The target is the Stress responsive A/B Barrel Domain from Pseudobutyrivibrio.

Target sequence: MVKHIIIWTLQDKCFGPNLVTIKENMKSRLEALNGQIPGLQSIEVHTDCFSSSNGDVVMEAVFDDEDAVKSYKQNELRLEATKDVVVPFVDTTTHVEFEL

Starting nanobody (VHH), numbered sequentially along the chain: EVQLVESGGGLVQAGGSLRLSCAASGFIADIDLTGWYRQAPGKQRVVVASITMGGITLYSNSVKGRFTISRDNAKNTVYLQMNSLKPEDTAVYYCAKDEFSYSSRTFRRYDYWGQGTQVTVSS

Every structure here is a computed model, and every binding outcome is predicted from those models rather than measured.

## Variant 1: D98E

The binder's D98, in CDR3, forms a salt bridge with target K13. Applied to the starting design, D98E is predicted to favor binding. E98 hydrogen bonds to target Q11 instead, and binder F107 gains contact with target V90. The extra methylene probably lets the same charge reach a new partner. This becomes the working design, the base for further substitutions.

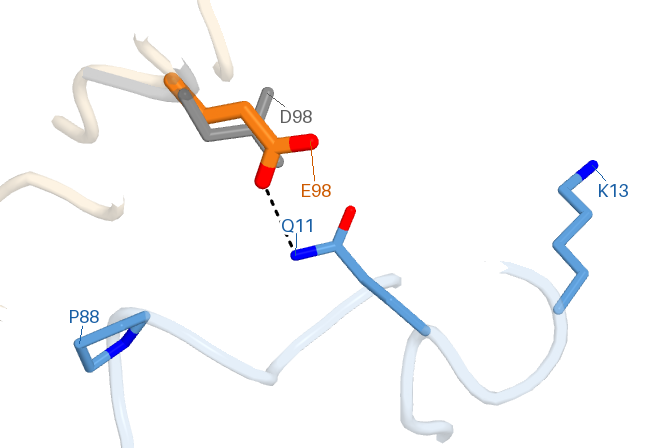
D98E near target Q11, K13 and P88, with the old side chain gray, the new one orange and target residues blue. Throughout, dashed lines are the polar contacts of just the one model drawn; the text goes by what most predictions agree on, which may be fewer bonds.

## Variant 2: F100L and R105G

In CDR3, F100 rests against target V87 and P88, while R105 only grazes target H95. The predicted call for F100L with R105G: worse.

L100 keeps V87 but loses P88, and G105 has no stable partner. Binder F107 leaves target V90, and binder R109 trades its hydrogen bond to target Q11 for one to the V90 backbone. Reduced hydrophobic coverage or a looser loop could be responsible.

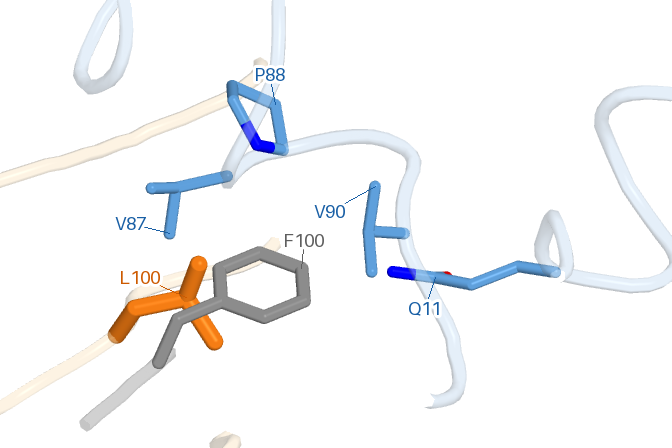
F100L with target Q11, V87, P88 and V90.

## Variant 3: L58W and Y59V

In CDR2, L58 nestles among target N18, I22 and F89, and Y59 makes a backbone hydrogen bond to N18. In the model, the L58W and Y59V variant looks like a far worse binder than the working design. It cannot be placed reliably on the target. Tryptophan may be too bulky, or valine may disturb the adjoining backbone.

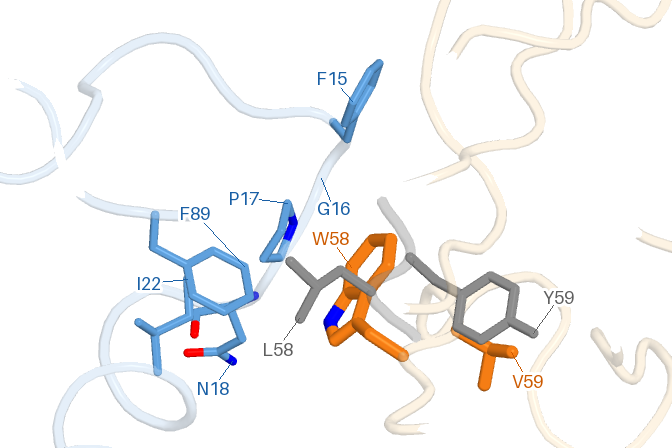
L58W and Y59V with target residues including N18, I22 and F89.

## Variant 4: Y102W and R109N

In CDR3, Y102 touches target V87, while R109 hydrogen bonds to target Q11 and forms a salt bridge with target D91. For Y102W with R109N, the model reports greatly impaired binding. No trustworthy complex emerges. Asparagine lacks arginine's reach and charge, and the larger ring at 102 may fit poorly, so either could be at fault.

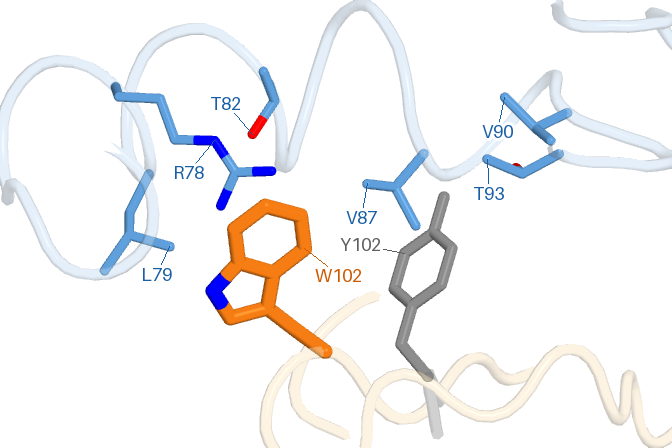
Y102W laid onto the earlier design's pose, near target R78, L79 and V87.

## Variant 5: G54F

G54 in CDR2 hydrogen bonds through its backbone to target D84. Against this target, G54F is predicted to be strongly unfavorable. The binder's position becomes uncertain. Glycine permits tight turns and close approach, and a phenyl ring plausibly interferes with one or both.

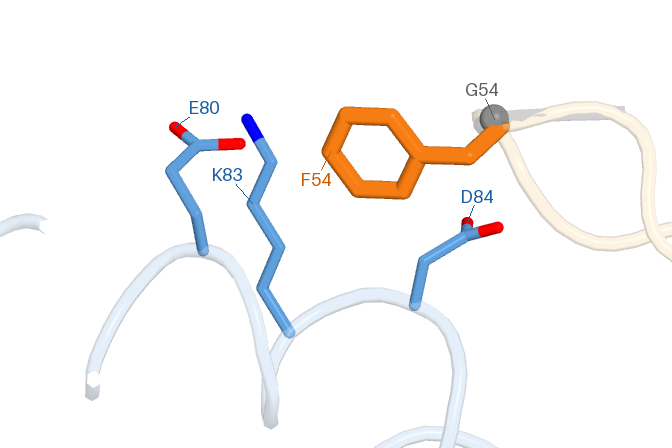
G54F laid onto the earlier design's pose, beside target E80, K83 and D84.

## Variant 6: I31P and L58Y

I31 in CDR1 lies against target K83, V87 and P88, and binder L58 against target N18, I22 and F89. Applied to the working design, I31P with L58Y heavily disfavors predicted binding. The model offers no dependable arrangement to inspect. Proline could distort CDR1, and tyrosine could crowd the space that leucine fills.

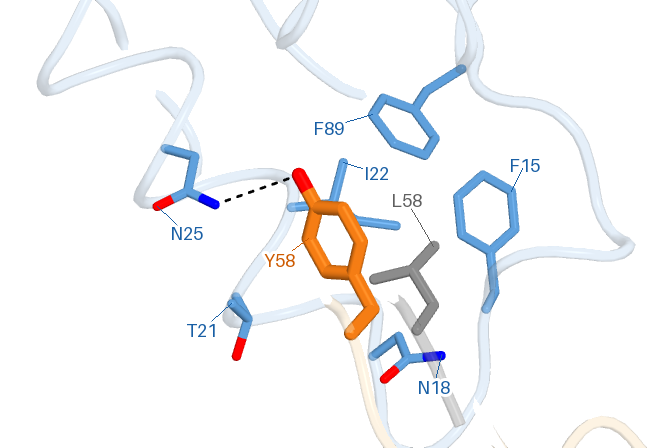
L58Y among target residues including N18, I22 and F89.

## Variant 7: I31V and L33R

Both positions are in CDR1, where I31 meets target K83, V87 and P88, and L33 meets target F89. The computed call for I31V with L33R: far worse. The complex is too uncertain to read contacts from. Placing a charge against a hydrophobic patch is a plausible cost, though shortening residue 31 may also contribute.

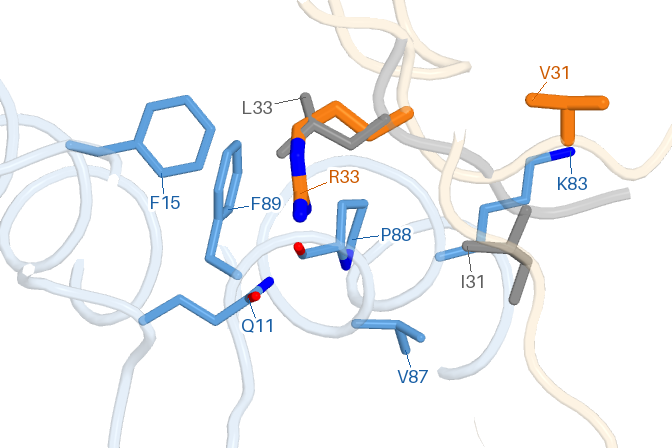
L33R and I31V laid onto the earlier design's pose, near target K83, V87, P88 and F89.

## Variant 8: M53K and R105D

M53 in CDR2 only brushes target D84, as R105 in CDR3 does target H95. The M53K and R105D variant is predicted to be a better binder than the working design.

K53 stays marginal, but D105 lies against target K73 and forms salt bridges with it and target R78. Binder Y102 also gains packing and a hydrogen bond with R78. The contacts suggest that charge reversal suits this basic patch, although neither substitution is tested alone. Both are carried forward.

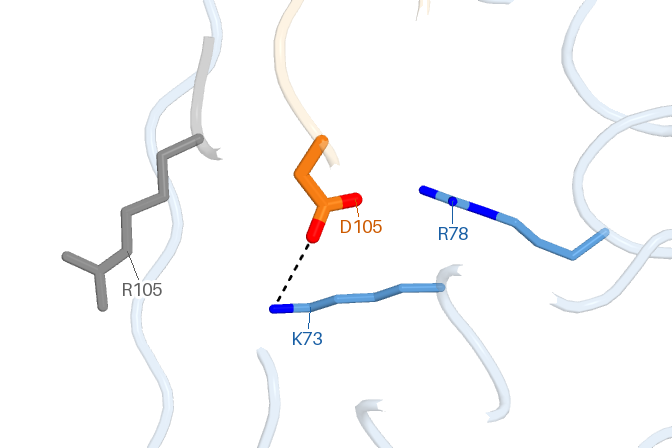
R105D with target K73 and R78, the old binder laid onto the new pose.

## Variant 9: T52H

T52 in CDR2 hydrogen bonds to target D84 and sits against target P88 and F89. The model's output for T52H is severely impaired binding. No reliable binding geometry remains. Threonine offers a hydroxyl and a methyl in very little space, a combination that the larger imidazole probably cannot replace.

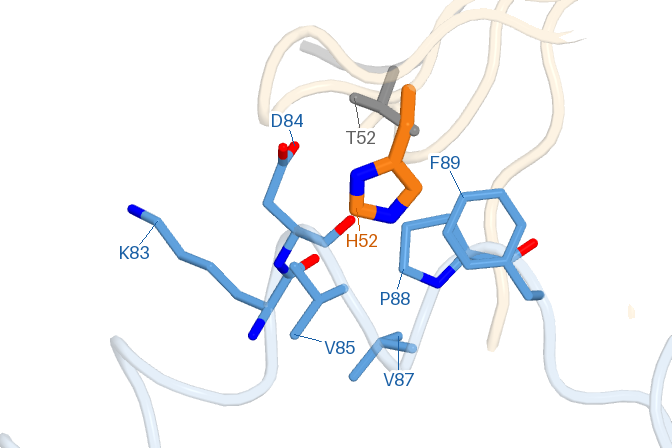
T52H laid onto the earlier design's pose, near target D84, P88 and F89.

## Variant 10: Y59F and R109G

Binder Y59 has a backbone hydrogen bond to target N18, and binder R109 engages target Q11 and D91. For this target, Y59F with R109G is computed to be highly unfavorable. The binder finds no convincing placement. Phenylalanine should still permit a backbone bond, so suspicion falls on losing arginine, as in variant 4, but neither variant isolates it.

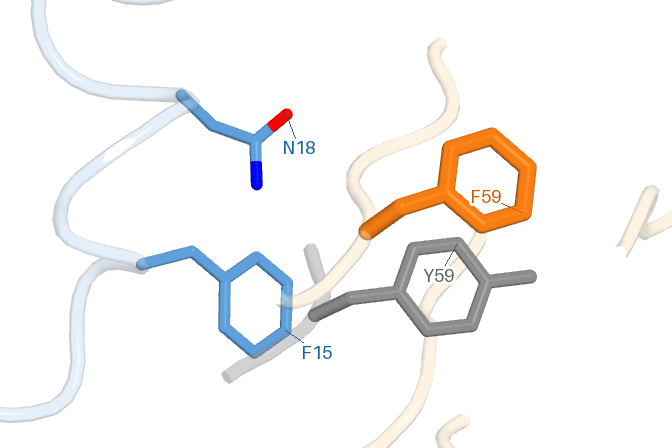
Y59F with target F15 and N18.

## Variant 11: I31V and D105G

Binder I31 contacts target K83, V87 and P88, while binder D105 pairs with target K73 and R78. Applied to the working design, I31V with D105G is expected to disfavor binding.

V31 keeps the same partners, but G105 makes no lasting contact. Binder Y37 loses a hydrogen bond to target K13, and binder T52 and I56 lose target P88 and V85, respectively. The missing salt bridges are a tempting explanation, yet the smaller valine may matter too.

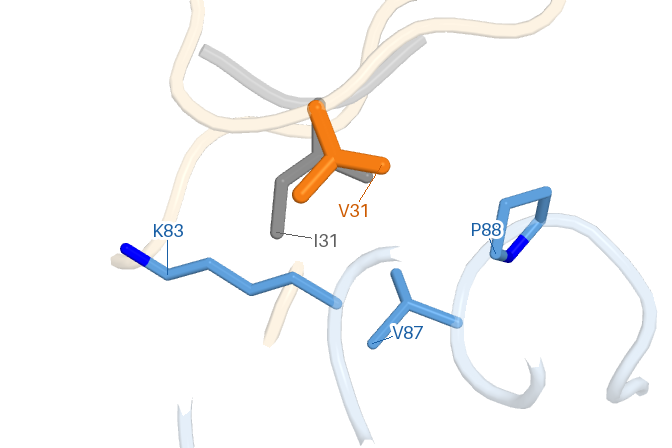
I31V with target K83, V87 and P88.

## Variant 12: I56V

I56 in CDR2 spans target D84, V85 and F89. The predicted call for I56V: no real difference. V56 retains only F89, which suggests that this side chain's other contacts add little. The working design keeps isoleucine.

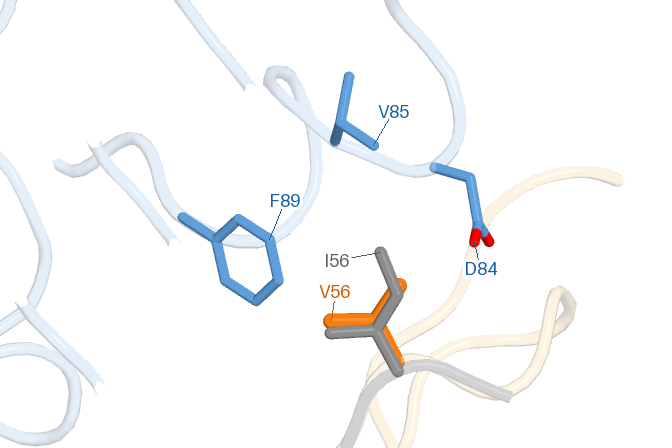
I56V with target D84, V85 and F89.

## Variant 13: T52A and F100L

Binder T52 hydrogen bonds to target D84 and touches P88 and F89, while binder F100 covers target V87 and P88. As modelled, the T52A and F100L variant looks like a much worse binder than the working design.

A52 keeps only P88, and L100 only V87. Binder G54 and I56 lose target D84 as well, and binder L33 loses P88, although binder R109 gains a hydrogen bond to the target's V90 backbone. The threonine hydroxyl may hold CDR2 against D84, with thinner packing at 100 possibly adding to the loss.

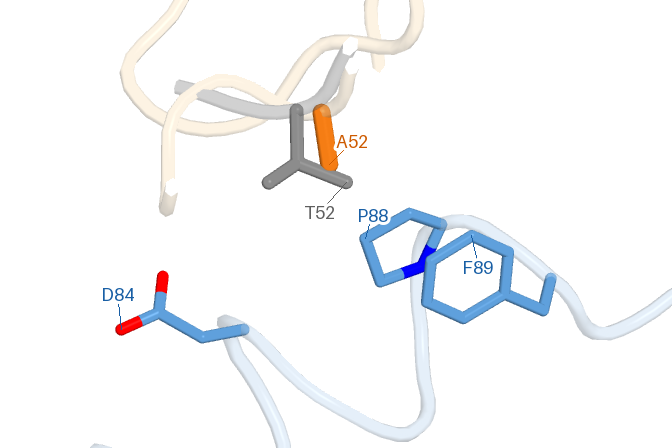
T52A with target D84, P88 and F89.

## Variant 14: D105W and F107Y

In CDR3, D105 forms salt bridges with target K73 and R78, and F107 touches target V87. For D105W with F107Y, the model returns improved binding.

W105 lies against target K73 and Q74, and Y107 keeps V87. Binder Y102 gives up packing against R78 but gains a hydrogen bond to the K73 backbone. Exposed salt bridges compete with water, so a broad ring along these long side chains may be worth more, though the new hydroxyl at 107 could also help. Both substitutions join the working design.

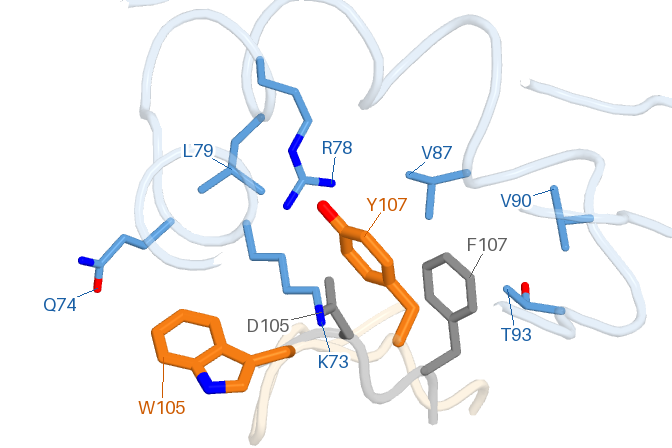
D105W and F107Y with target residues including K73, Q74, R78 and V87.

## Variant 15: L58T

Binder L58 now contacts target K13, N18, I22 and F89. Against the target, L58T is predicted to be very unfavorable.

T58 reaches only N18, and binder V47, I56 and K64 lose their respective contacts with target K13, F89 and P17. The shorter, more polar side chain probably underfills a hydrophobic site and loosens the surrounding interface.

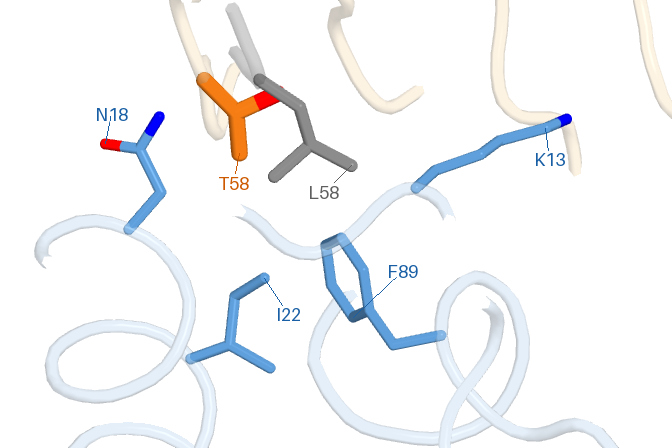
L58T with target K13, N18, I22 and F89.

## Variant 16: S50W

S50 in CDR2 scarcely reaches target K13. Applied to the working design, S50W sharply disfavors modelled binding. W50 does pack against K13, but binder Y37 and V47 lose their hold on that lysine, and binder I56 loses target V85. The ring seems to gain its contact by displacing more useful ones.

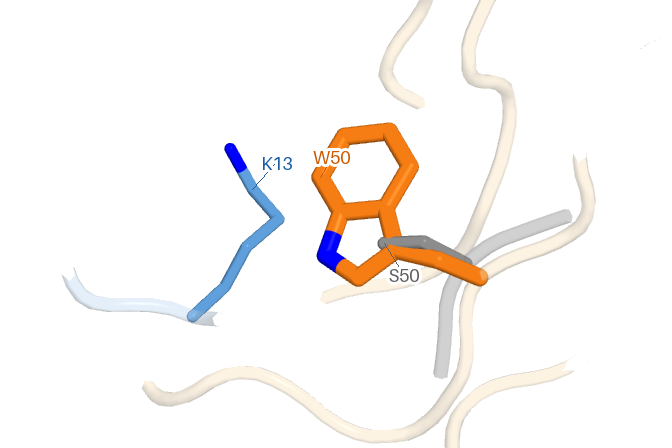
S50W with target K13.

## Variant 17: Y107A

Y107 in CDR3 leans on target V87. The computed call for Y107A: worse. A107 hardly reaches V87, and binder Y102 loses its hydrogen bond to the target's K73 backbone. The ring likely both covers the valine and supports the shape of the loop.

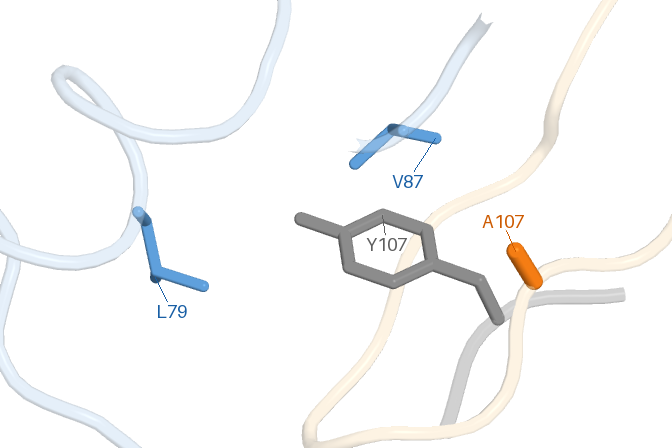
Y107A with target L79 and V87.

## Variant 18: D32T and S50T

D32 in CDR1 and S50 in CDR2 make only glancing contact with target P88 and K13, respectively. The D32T and S50T variant is predicted to bind far worse than the working design. Its placement is unreliable, and the original contacts do not explain so large a loss. Threonine's branching might disturb the binder's own structure.

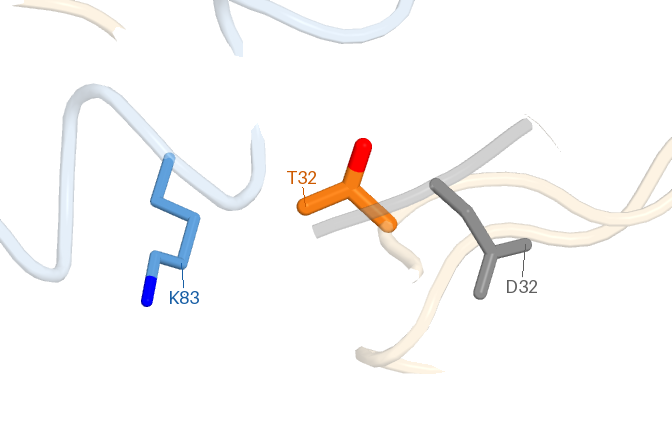
D32T with target K83.

## Variant 19: I31V

Binder I31 still sits against target K83, V87 and P88. The model's output for I31V alone is impaired binding. V31 keeps those neighbors, perhaps less snugly, while binder Y102 loses its hydrogen bond to target R78.

Valine may therefore account for some of the decline in variant 11. The larger loss in variant 7 suggests an added cost from L33R, although the backgrounds differ.

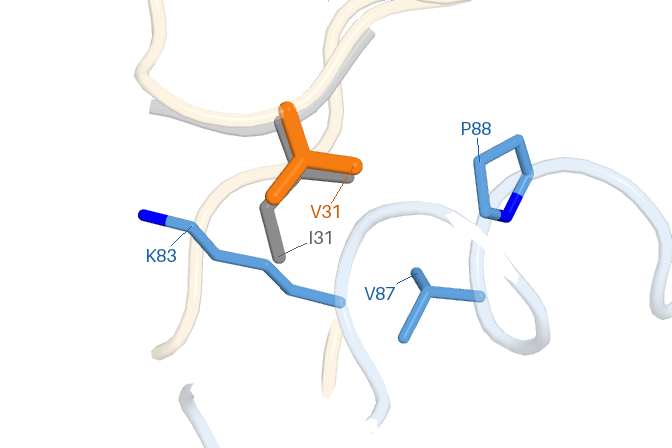
I31V beside target K83, V87 and P88.

## The resulting design

The best design overall is variant 14, which carries M53K, D98E, R105W (by way of aspartate) and F107Y. It is predicted to bind far better than the start, with a confidently modelled interface.

Final sequence: EVQLVESGGGLVQAGGSLRLSCAASGFIADIDLTGWYRQAPGKQRVVVASITKGGITLYSNSVKGRFTISRDNAKNTVYLQMNSLKPEDTAVYYCAKEEFSYSSWTYRRYDYWGQGTQVTVSS

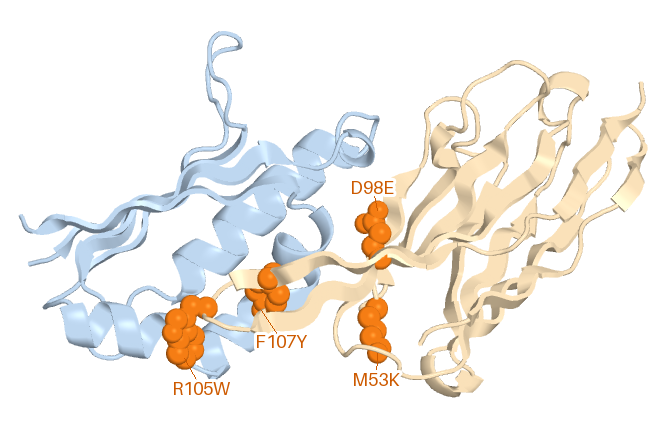
The whole final complex, with the target pale blue, the binder pale orange and side chains that differ from the start as orange spheres.

## What this target wants from a binder

The predictions favor close hydrophobic coverage of the target's helical V87, P88 and F89. On the binder, that means isoleucine at 31, leucine at 58, an aromatic ring at 107, and probably leucine at 33 and phenylalanine at 100. Position 56 accepts either isoleucine or valine.

Around this patch, they favor well-placed polar groups. The binder's compact T52 and G54 hydrogen bond to target D84, and Y59 makes a backbone bond to target N18. In the final complex, binder E98 reaches both target Q11 and K13, supported by binder R109 at Q11 and binder Y37 at K13. Near target K73, Q74 and R78, binder Y102 supplies hydrogen bonds, while aspartate and then tryptophan at 105 each feature in an improved pair of substitutions.

The predictions argue against bulky side chains at binder positions 50, 52 and 54, and against trimming 31, 58 or 107. Paired substitutions warn, less conclusively, against aromatic rings at 58, a charge at 33 and removal of R109. A new contact appears worthwhile only when it does not displace more useful ones nearby.